The binder, an antibody Fv, covered a mostly helical patch of the ribonuclease VapC from Gammaproteobacteria. This surface combined a cluster of leucines and a phenylalanine with several charged side chains and two histidine-bearing loops.

Target sequence: MKYLLDTNICIYLLKHQPKSVLDRFASCHVGEVAISAITWAELLRGLDKYEPKAEFERLRGLLQVLPFDEKTAVCFGEYMKTANHKANFDTLIACHAKAHQLTLVTNNTKDFERYGVSLENWTQA

Starting design: VH: QVQLVQSGAEVKKPGASVKVSCKAFGYTFTSYGMHWVRQAPGQGLEWVGWIDPNNGNTNYAQKFQGRVTMTRDTSISTAYMELSRLRSDDTAVYYCARLHGPKSLLIVLLYWGQGTMVTVSS VL: DIQMTQSPSSVSASVGDRVTIACRASQSISSYLNWYQQRPGKAPQLLIYAAKYLQSGVPSRFSGSGSGTDFTLTINSLQPEDFATYYCQQGYSDYLTFGGGTKLEIK

Predicted structure:
Amino acid sequence: MKYLLDTNICIYLLKHQPKSVLDRFASCHVGEVAISAITWAELLRGLDKYEPKAEFERLRGLLQVLPFDEKTAVCFGEYMKTANHKANFDTLIACHAKAHQLTLVTNNTKDFERYGVSLENWTQA
Amino acid sequence: QVQLVQSGAEVKKPGASVKVSCKAFGYTFTSYGMHWVRQAPGQGLEWVGWIDPNNGNTNYAQKFQGRVTMTRDTSISTAYMELSRLRSDDTAVYYCARLHGPKSLLIVLLYWGQGTMVTVSS
Amino acid sequence: DIQMTQSPSSVSASVGDRVTIACRASQSISSYLNWYQQRPGKAPQLLIYAAKYLQSGVPSRFSGSGSGTDFTLTINSLQPEDFATYYCQQGYSDYLTFGGGTKLEIK
Repeated sequence: MKYLLDTNICIYLLKHQPKSVLDRFASCHVGEVAISAITWAELLRGLDKYEPKAEFERLRGLLQVLPFDEKTAVCFGEYMKTANHKANFDTLIACHAKAHQLTLVTNNTKDFERYGVSLENWTQA
Repeated sequence: QVQLVQSGAEVKKPGASVKVSCKAFGYTFTSYGMHWVRQAPGQGLEWVGWIDPNNGNTNYAQKFQGRVTMTRDTSISTAYMELSRLRSDDTAVYYCARLHGPKSLLIVLLYWGQGTMVTVSS
Repeated sequence: DIQMTQSPSSVSASVGDRVTIACRASQSISSYLNWYQQRPGKAPQLLIYAAKYLQSGVPSRFSGSGSGTDFTLTINSLQPEDFATYYCQQGYSDYLTFGGGTKLEIK
């Protein structure tokens, strides 16, 4: 397992654009790509009840959903002891990737630099 | 280079069976789904089914249920399609085709074998 | 099964012409549509995936569009090597289906 995708990357996959995200995901091997259970919850909140549901179920079958486990919670708690900002979903997802030594895949790497997590932007060719 | 090399042409009588092989080169055989597509002379492409070479799971087009069996031998990176109870309308070129990637929301057939002509004549 | 209806079944055209081929799905397949070119005596070759993206090495005179049920393949400025049969294929279902094909012949 190498990559944790953020919500925006998952939305790009469902929309089939940009091409770089579609192609990069297609090149990954079975078991290499995951999402946080938090990302899964965000996707479910935004799910349309019709065509997006069928595409979403196919995407779900291609991903591993990681529970927000105790070691992630420890990573989050330790980070927040010295943080100079309020926690948000980005904080939780960044700690999830960091605790599992995964590369966080996002279209907004600048917002995640503060967490010291490995980052990739698949929207750039 | 990714390459799929199929077994040679076959001539069969009605009621017989045929087994076509597809040997894979240049990639990890168990990581990509293998599809089978046929084409009768002067006709269009028709999907027969697919196999997951990692676990041996298969799905077949309804038309071929009960007559087709897809298998693989991972030790020699080879997929097989066997069609039984042959009829004259099974005369076709049979292609194996590999998926674009190991993971895909969209099923795309990127690499194709050269085709195997199967002729069924009385 | 998702039925794919392709039209026309054949078209006669000259070098330099613009050709448009239609493909219709019996239900929505979003943008899960691929186009293949098949030259006589050869295996099919992928041209376009996800309705609109050119496969590597495919000339820019080819383009695809559409989503839902209605899709088109367009060839701008037809070249001699483009005389072939073209197939659409839905990749939405685990049970793939192809269009009936469009044979493009030199006029």

Binder residues are labelled HC (heavy chain) or LC (light chain), and numbering is sequential along each chain. All structures were computed, and each effect on binding was inferred from a prediction model's assessment of the interface, not measured.

Initially, CDR-H3 lay against target residues Phe25 to His29 and reached Leu13, Arg58, Leu59 and Leu62. The LC met a more polar area that included target His16, Lys19, Asp23, Glu55 and Arg58. Each step applied script-chosen replacements to the template, the best design up to that point, and was judged against it.

## Step 1: HC Lys103Leu and LC Tyr53His

Together, HC Lys103Leu in CDR-H3 and LC Tyr53His in CDR-L2 were predicted to be strongly advantageous. The lysine had touched target Phe25 and Leu62 and hydrogen-bonded to the Leu62 backbone, whereas the leucine settled against Phe25, Cys28, His29 and Val30, a plausible home for a nonpolar side chain. LC His53 kept the tyrosine's bond to the target His16 backbone and its contact with Lys19, but lost Leu22. Neither replacement could be credited separately, and both entered the template.

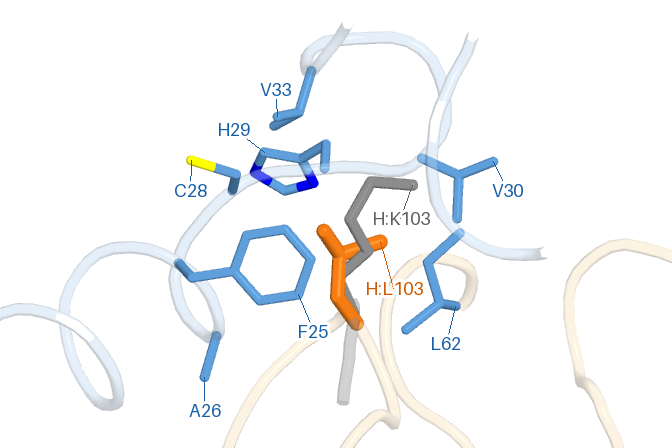
HC Lys103Leu, with the old side chain gray, the new one orange, and target residues including Phe25, Val30 and Leu62 blue. These views use one predicted model apiece and draw its polar contacts as dashes; the text goes by what most predictions agree on, which may be fewer bonds.

## Step 2: HC Pro102Ile

HC Pro102Ile in CDR-H3 was predicted to be severely damaging and was discarded. The proline had rested on target Ser27, Cys28 and His29, while the variant could not be placed reliably on the target. Proline's ring restricts the backbone, so it may have helped to shape the loop.

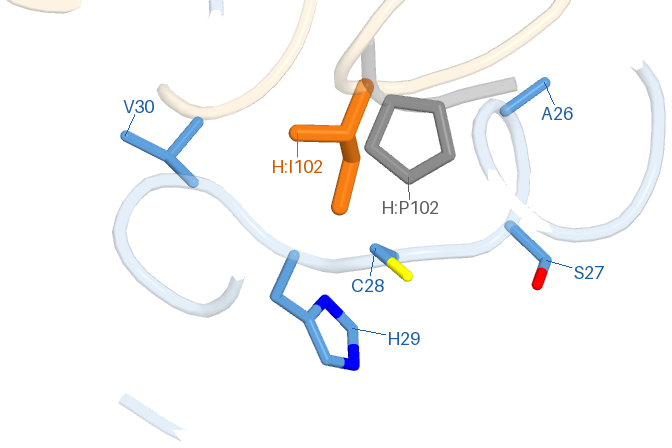
HC Pro102Ile beside target residues Ala26 to Val30.

## Step 3: LC Gly91Asp

In CDR-L3, LC Gly91Asp was predicted to be advantageous and joined the template. The glycine had made no consistent contact, but the aspartate hydrogen-bonded through its backbone to target Arg58. Elsewhere, HC Leu106 gained contacts with target His16 and Leu22, while LC Tyr49 lost Leu22. Replacing a flexible glycine may have steadied the loop, and a negative charge may have suited the nearby arginine.

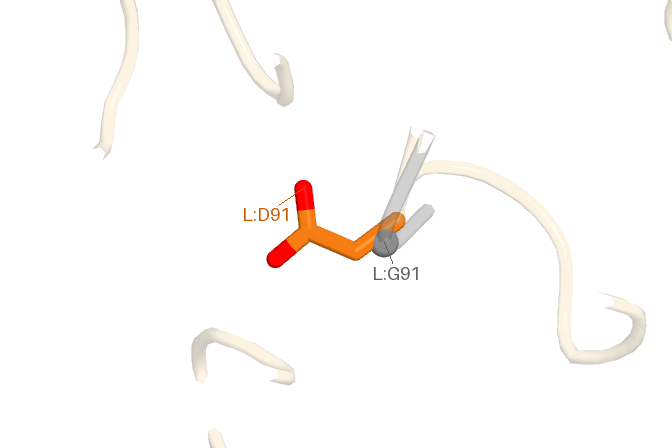
LC Gly91Asp, with no target residue near enough to be drawn.

## Step 4: HC Pro102Asp

The prediction for HC Pro102Asp was severely damaging, so the template was unchanged. No dependable binding arrangement emerged to replace the proline's contacts with target Ser27, Cys28 and His29. Losing the ring was again a possible cause, perhaps compounded by placing a charge in a packed site.

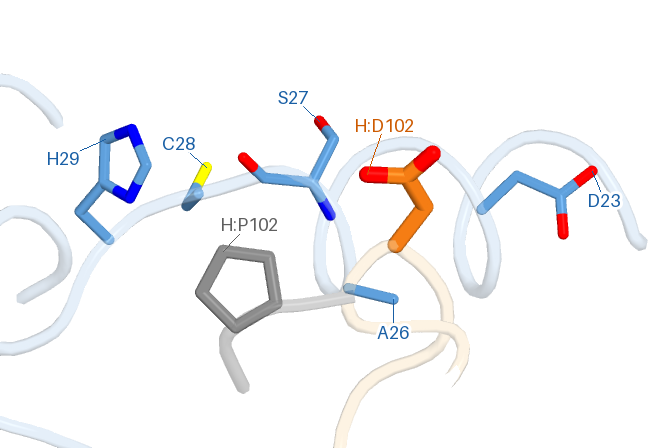
HC Pro102Asp overlaid on the template's pose, near target Asp23 and Ala26 to His29.

## Step 5: HC Leu105Tyr

HC Leu105Tyr in CDR-H3 was predicted to be tolerated, with no clear gain. Both residues contacted target Leu13, Phe25, Arg58, Leu59 and Leu62 and bonded through their backbone to Arg58. The larger tyrosine also reached His16 and Leu22 and hydrogen-bonded to the Leu13 backbone. However, HC Leu103 lost a backbone bond with target Ala26, and HC Leu106 lost target His16. These changes may have cancelled out, and the leucine was retained.

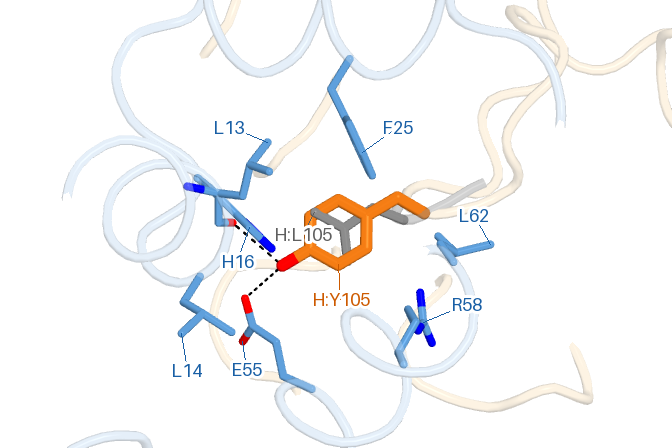
HC Leu105Tyr among target residues including Leu13, His16, Phe25, Arg58 and Leu62.

## Step 6: LC Tyr49Phe

The framework replacement LC Tyr49Phe was predicted to be highly damaging and was rejected. The ring still lay against target Lys19, but removing the hydroxyl eliminated the hydrogen bond to target Asp23. Because the two side chains differ only in that group, the bond appeared to be important.

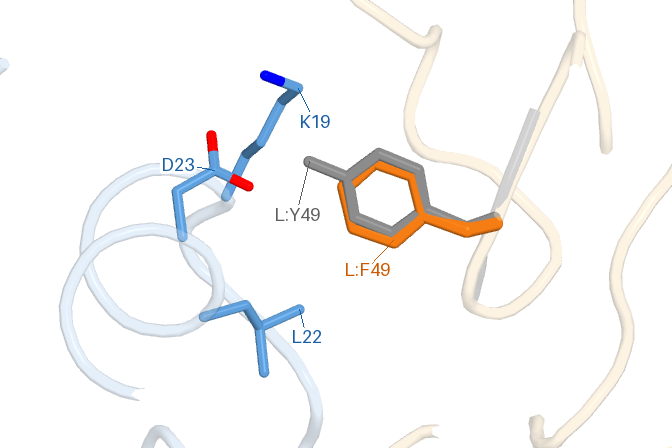
LC Tyr49Phe with target Lys19, Leu22 and Asp23.

## Step 7: HC Pro102Ile

Repeated on the template that now carried LC Asp91, HC Pro102Ile was again predicted to be severely damaging. This time the isoleucine was modelled against target Cys28 and His29, with a backbone bond to Ala26 but without the proline's Ser27 contact. The new bond apparently did not make up for the ring's fit or rigidity, and the proline stayed.

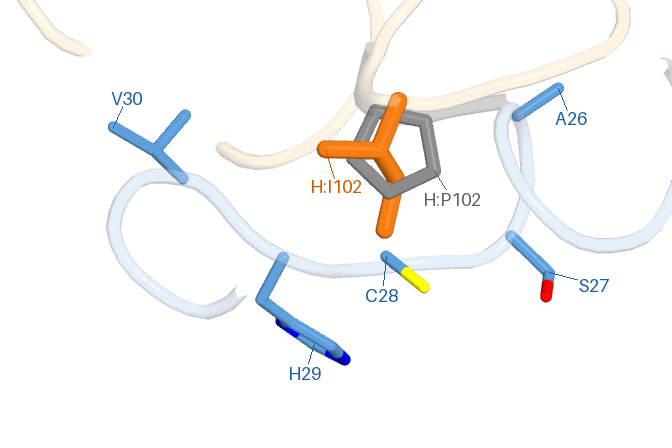
HC Pro102Ile alongside the target segment from Ala26 to Val30.

## Step 8: LC Leu54Glu

LC Leu54Glu in CDR-L2 was predicted to be neutral and was not adopted. Both side chains only grazed target Lys19. The glutamate formed no salt bridge with it, consistent with a position at the margin of the interface.

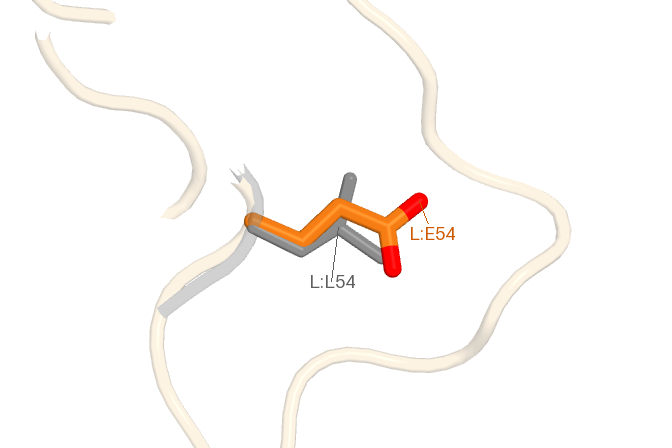
LC Leu54Glu, with no target residue within drawing range.

## Step 9: HC His100Arg and HC Pro102Gly

The CDR-H3 pair HC His100Arg and HC Pro102Gly was predicted to be damaging. The arginine traded the histidine's contact with target Ala26 for a salt bridge to Asp23, but also approached the positively charged Lys19. The glycine made a backbone bond to Ala26 in place of the proline's packing. Among other shifts, HC Tyr32 gained target His29, HC Leu105 exchanged target Leu13 and Phe25 for Leu14, and HC Leu106 lost target Leu22. Repulsion or poorer nonpolar packing could have been responsible, and neither replacement was kept.

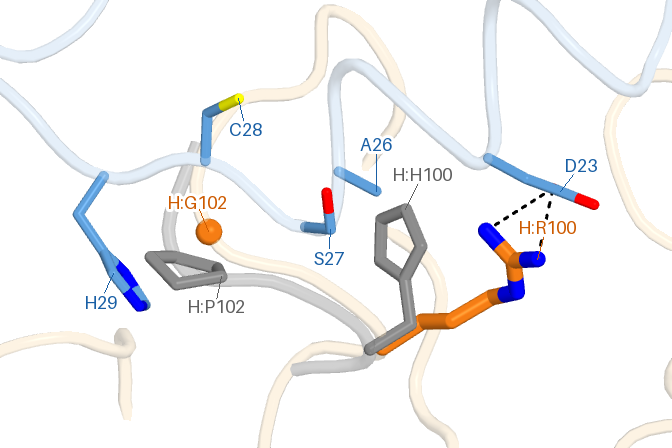
HC His100Arg and HC Pro102Gly near target Asp23 and Ala26 to His29.

## Step 10: HC Ser31Thr and HC Gly101Val

Combining HC Ser31Thr in CDR-H1 with HC Gly101Val in CDR-H3 was predicted to be severely damaging. The serine had only brushed target His29, and the glycine target Ala26. The variant had no trustworthy placement, so contacts could not explain the result or assign it to either replacement. Both were dropped.

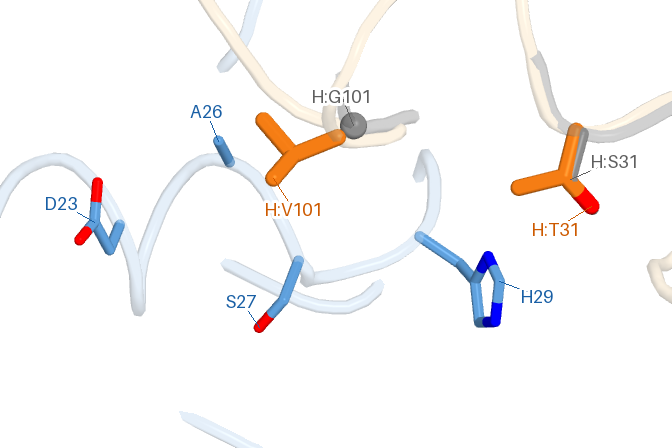
HC Ser31Thr and HC Gly101Val overlaid on the template's pose, with target Asp23, Ala26, Ser27 and His29.

## Step 11: LC Ser31Gln

A damaging effect was predicted for LC Ser31Gln in CDR-L1. The serine had hydrogen-bonded to target His16, whereas the glutamine made only glancing contact with Lys15 and His16. The longer side chain probably put its polar group at the wrong distance, and the template kept serine.

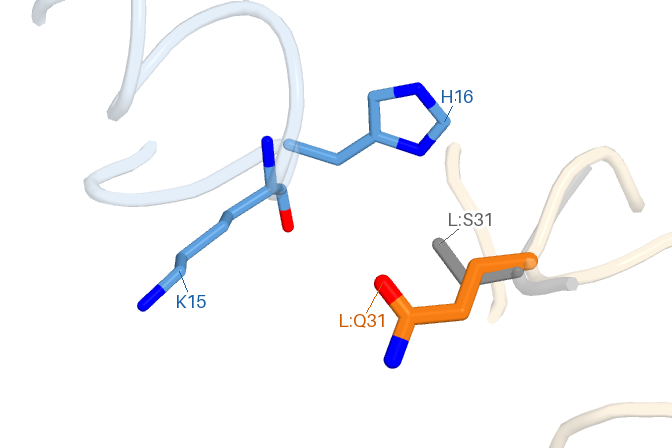
LC Ser31Gln next to target Lys15 and His16.

## Step 12: HC Ser104Pro

HC Ser104Pro in CDR-H3 was predicted to be advantageous and was carried forward. The serine had scarcely reached target Arg58 and Leu62, but the proline packed against Leu62. A nonpolar contact and a stiffer loop may together have outweighed the loss of packing between HC Leu105 and target Arg58.

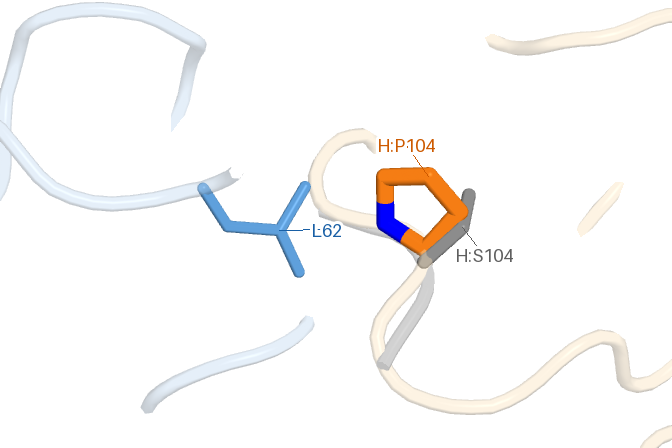
HC Ser104Pro beside target Leu62.

## Step 13: HC Gly101Tyr

HC Gly101Tyr was predicted to be highly damaging and was set aside. The glycine had hardly touched target Ala26, yet its replacement left no reliable model of the complex. As with the valine in step 10, the loop may have lacked room for a side chain or needed a backbone shape that favors glycine.

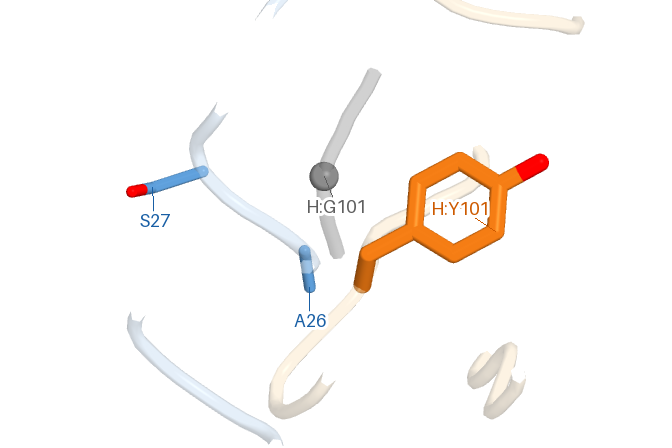
HC Gly101Tyr overlaid on the template's pose, near target Ala26 and Ser27.

## Step 14: LC Tyr92Asp

In CDR-L3, LC Tyr92Asp was predicted to be damaging, and the tyrosine remained. Its backbone hydrogen bond to target Arg58 gave way to a marginal contact. LC Asp91 gained a salt bridge to that arginine and HC Leu103 reached target Val33, but these additions apparently did not compensate.

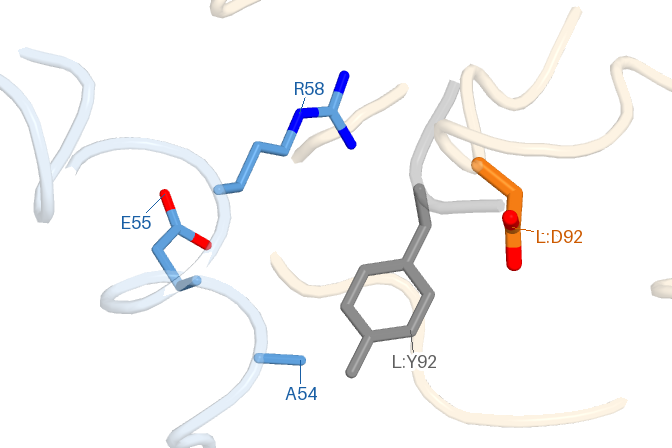
LC Tyr92Asp with target Ala54, Glu55 and Arg58.

## Step 15: HC Leu103Val

Shortening a CDR-H3 side chain through HC Leu103Val was predicted to be damaging. The valine kept target Phe25, Cys28 and His29 and added Leu62, but lost Val30 and the backbone bond with Ala26. HC Ser31 also lost a hydrogen bond to target His29, and HC His100 its contact with Ala26. Leucine's reach seemed to seat the loop better, and it was retained.

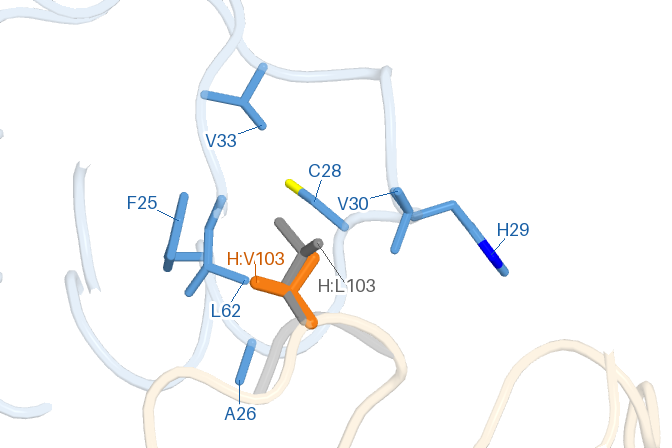
HC Leu103Val among target residues including Phe25, Ala26, Val30 and Leu62.

## Step 16: HC Pro102Gly and LC Tyr95Pro

HC Pro102Gly with LC Tyr95Pro in CDR-L3 was predicted to be severely damaging, and neither was adopted. HC Pro102 had covered target Ser27 to His29, LC Tyr95 had made no stable contact, and the variant's placement was uncertain. The result matched the other losses of HC Pro102, although the LC replacement may also have contributed.

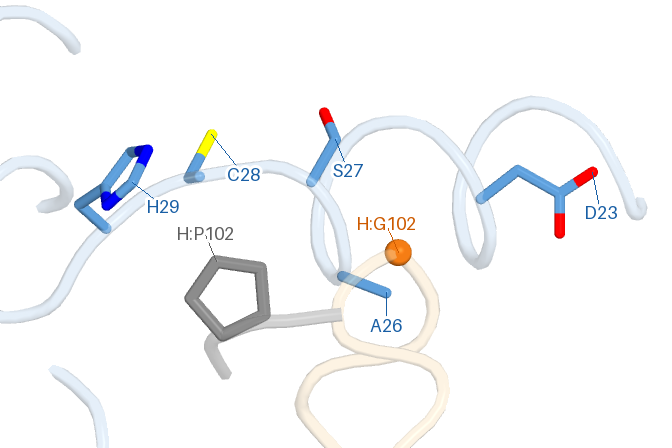
HC Pro102Gly overlaid on the template's pose, with target Asp23 and Ala26 to His29.

## The final design and what the predictions favored

The best design was the template from step 12, carrying HC Lys103Leu, HC Ser104Pro, LC Tyr53His and LC Gly91Asp. It was predicted to be far better than the start, and its interface was modelled with confidence.

Final design: VH: QVQLVQSGAEVKKPGASVKVSCKAFGYTFTSYGMHWVRQAPGQGLEWVGWIDPNNGNTNYAQKFQGRVTMTRDTSISTAYMELSRLRSDDTAVYYCARLHGPLPLLIVLLYWGQGTMVTVSS VL: DIQMTQSPSSVSASVGDRVTIACRASQSISSYLNWYQQRPGKAPQLLIYAAKHLQSGVPSRFSGSGSGTDFTLTINSLQPEDFATYYCQQDYSDYLTFGGGTKLEIK

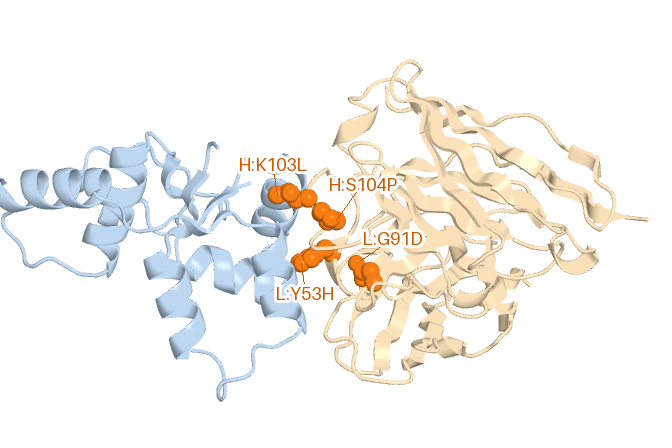
The final complex, with the target pale blue, the binder pale orange, and side chains that differ from the start as orange spheres.

The predictions favored a nonpolar, probably rigid CDR-H3. HC Pro102 covered target Ser27 to His29, HC Leu103 reached Phe25 and Val30, and HC Pro104 met Leu62. A large hydrophobic residue, leucine or tyrosine, suited HC position 105 against target Leu13, Phe25, Leu59 and Leu62.

In the LC, they favored well-placed hydrogen bonds: the LC Tyr49 hydroxyl to target Asp23, the short LC Ser31 to target His16, and the backbones of LC Asp91 and LC Tyr92 to target Arg58.

They disfavored replacing HC Pro102, adding bulk at HC Gly101, shortening HC Leu103, removing the LC Tyr49 hydroxyl, lengthening LC Ser31, and gaining salt bridges at the expense of existing packing or hydrogen bonds.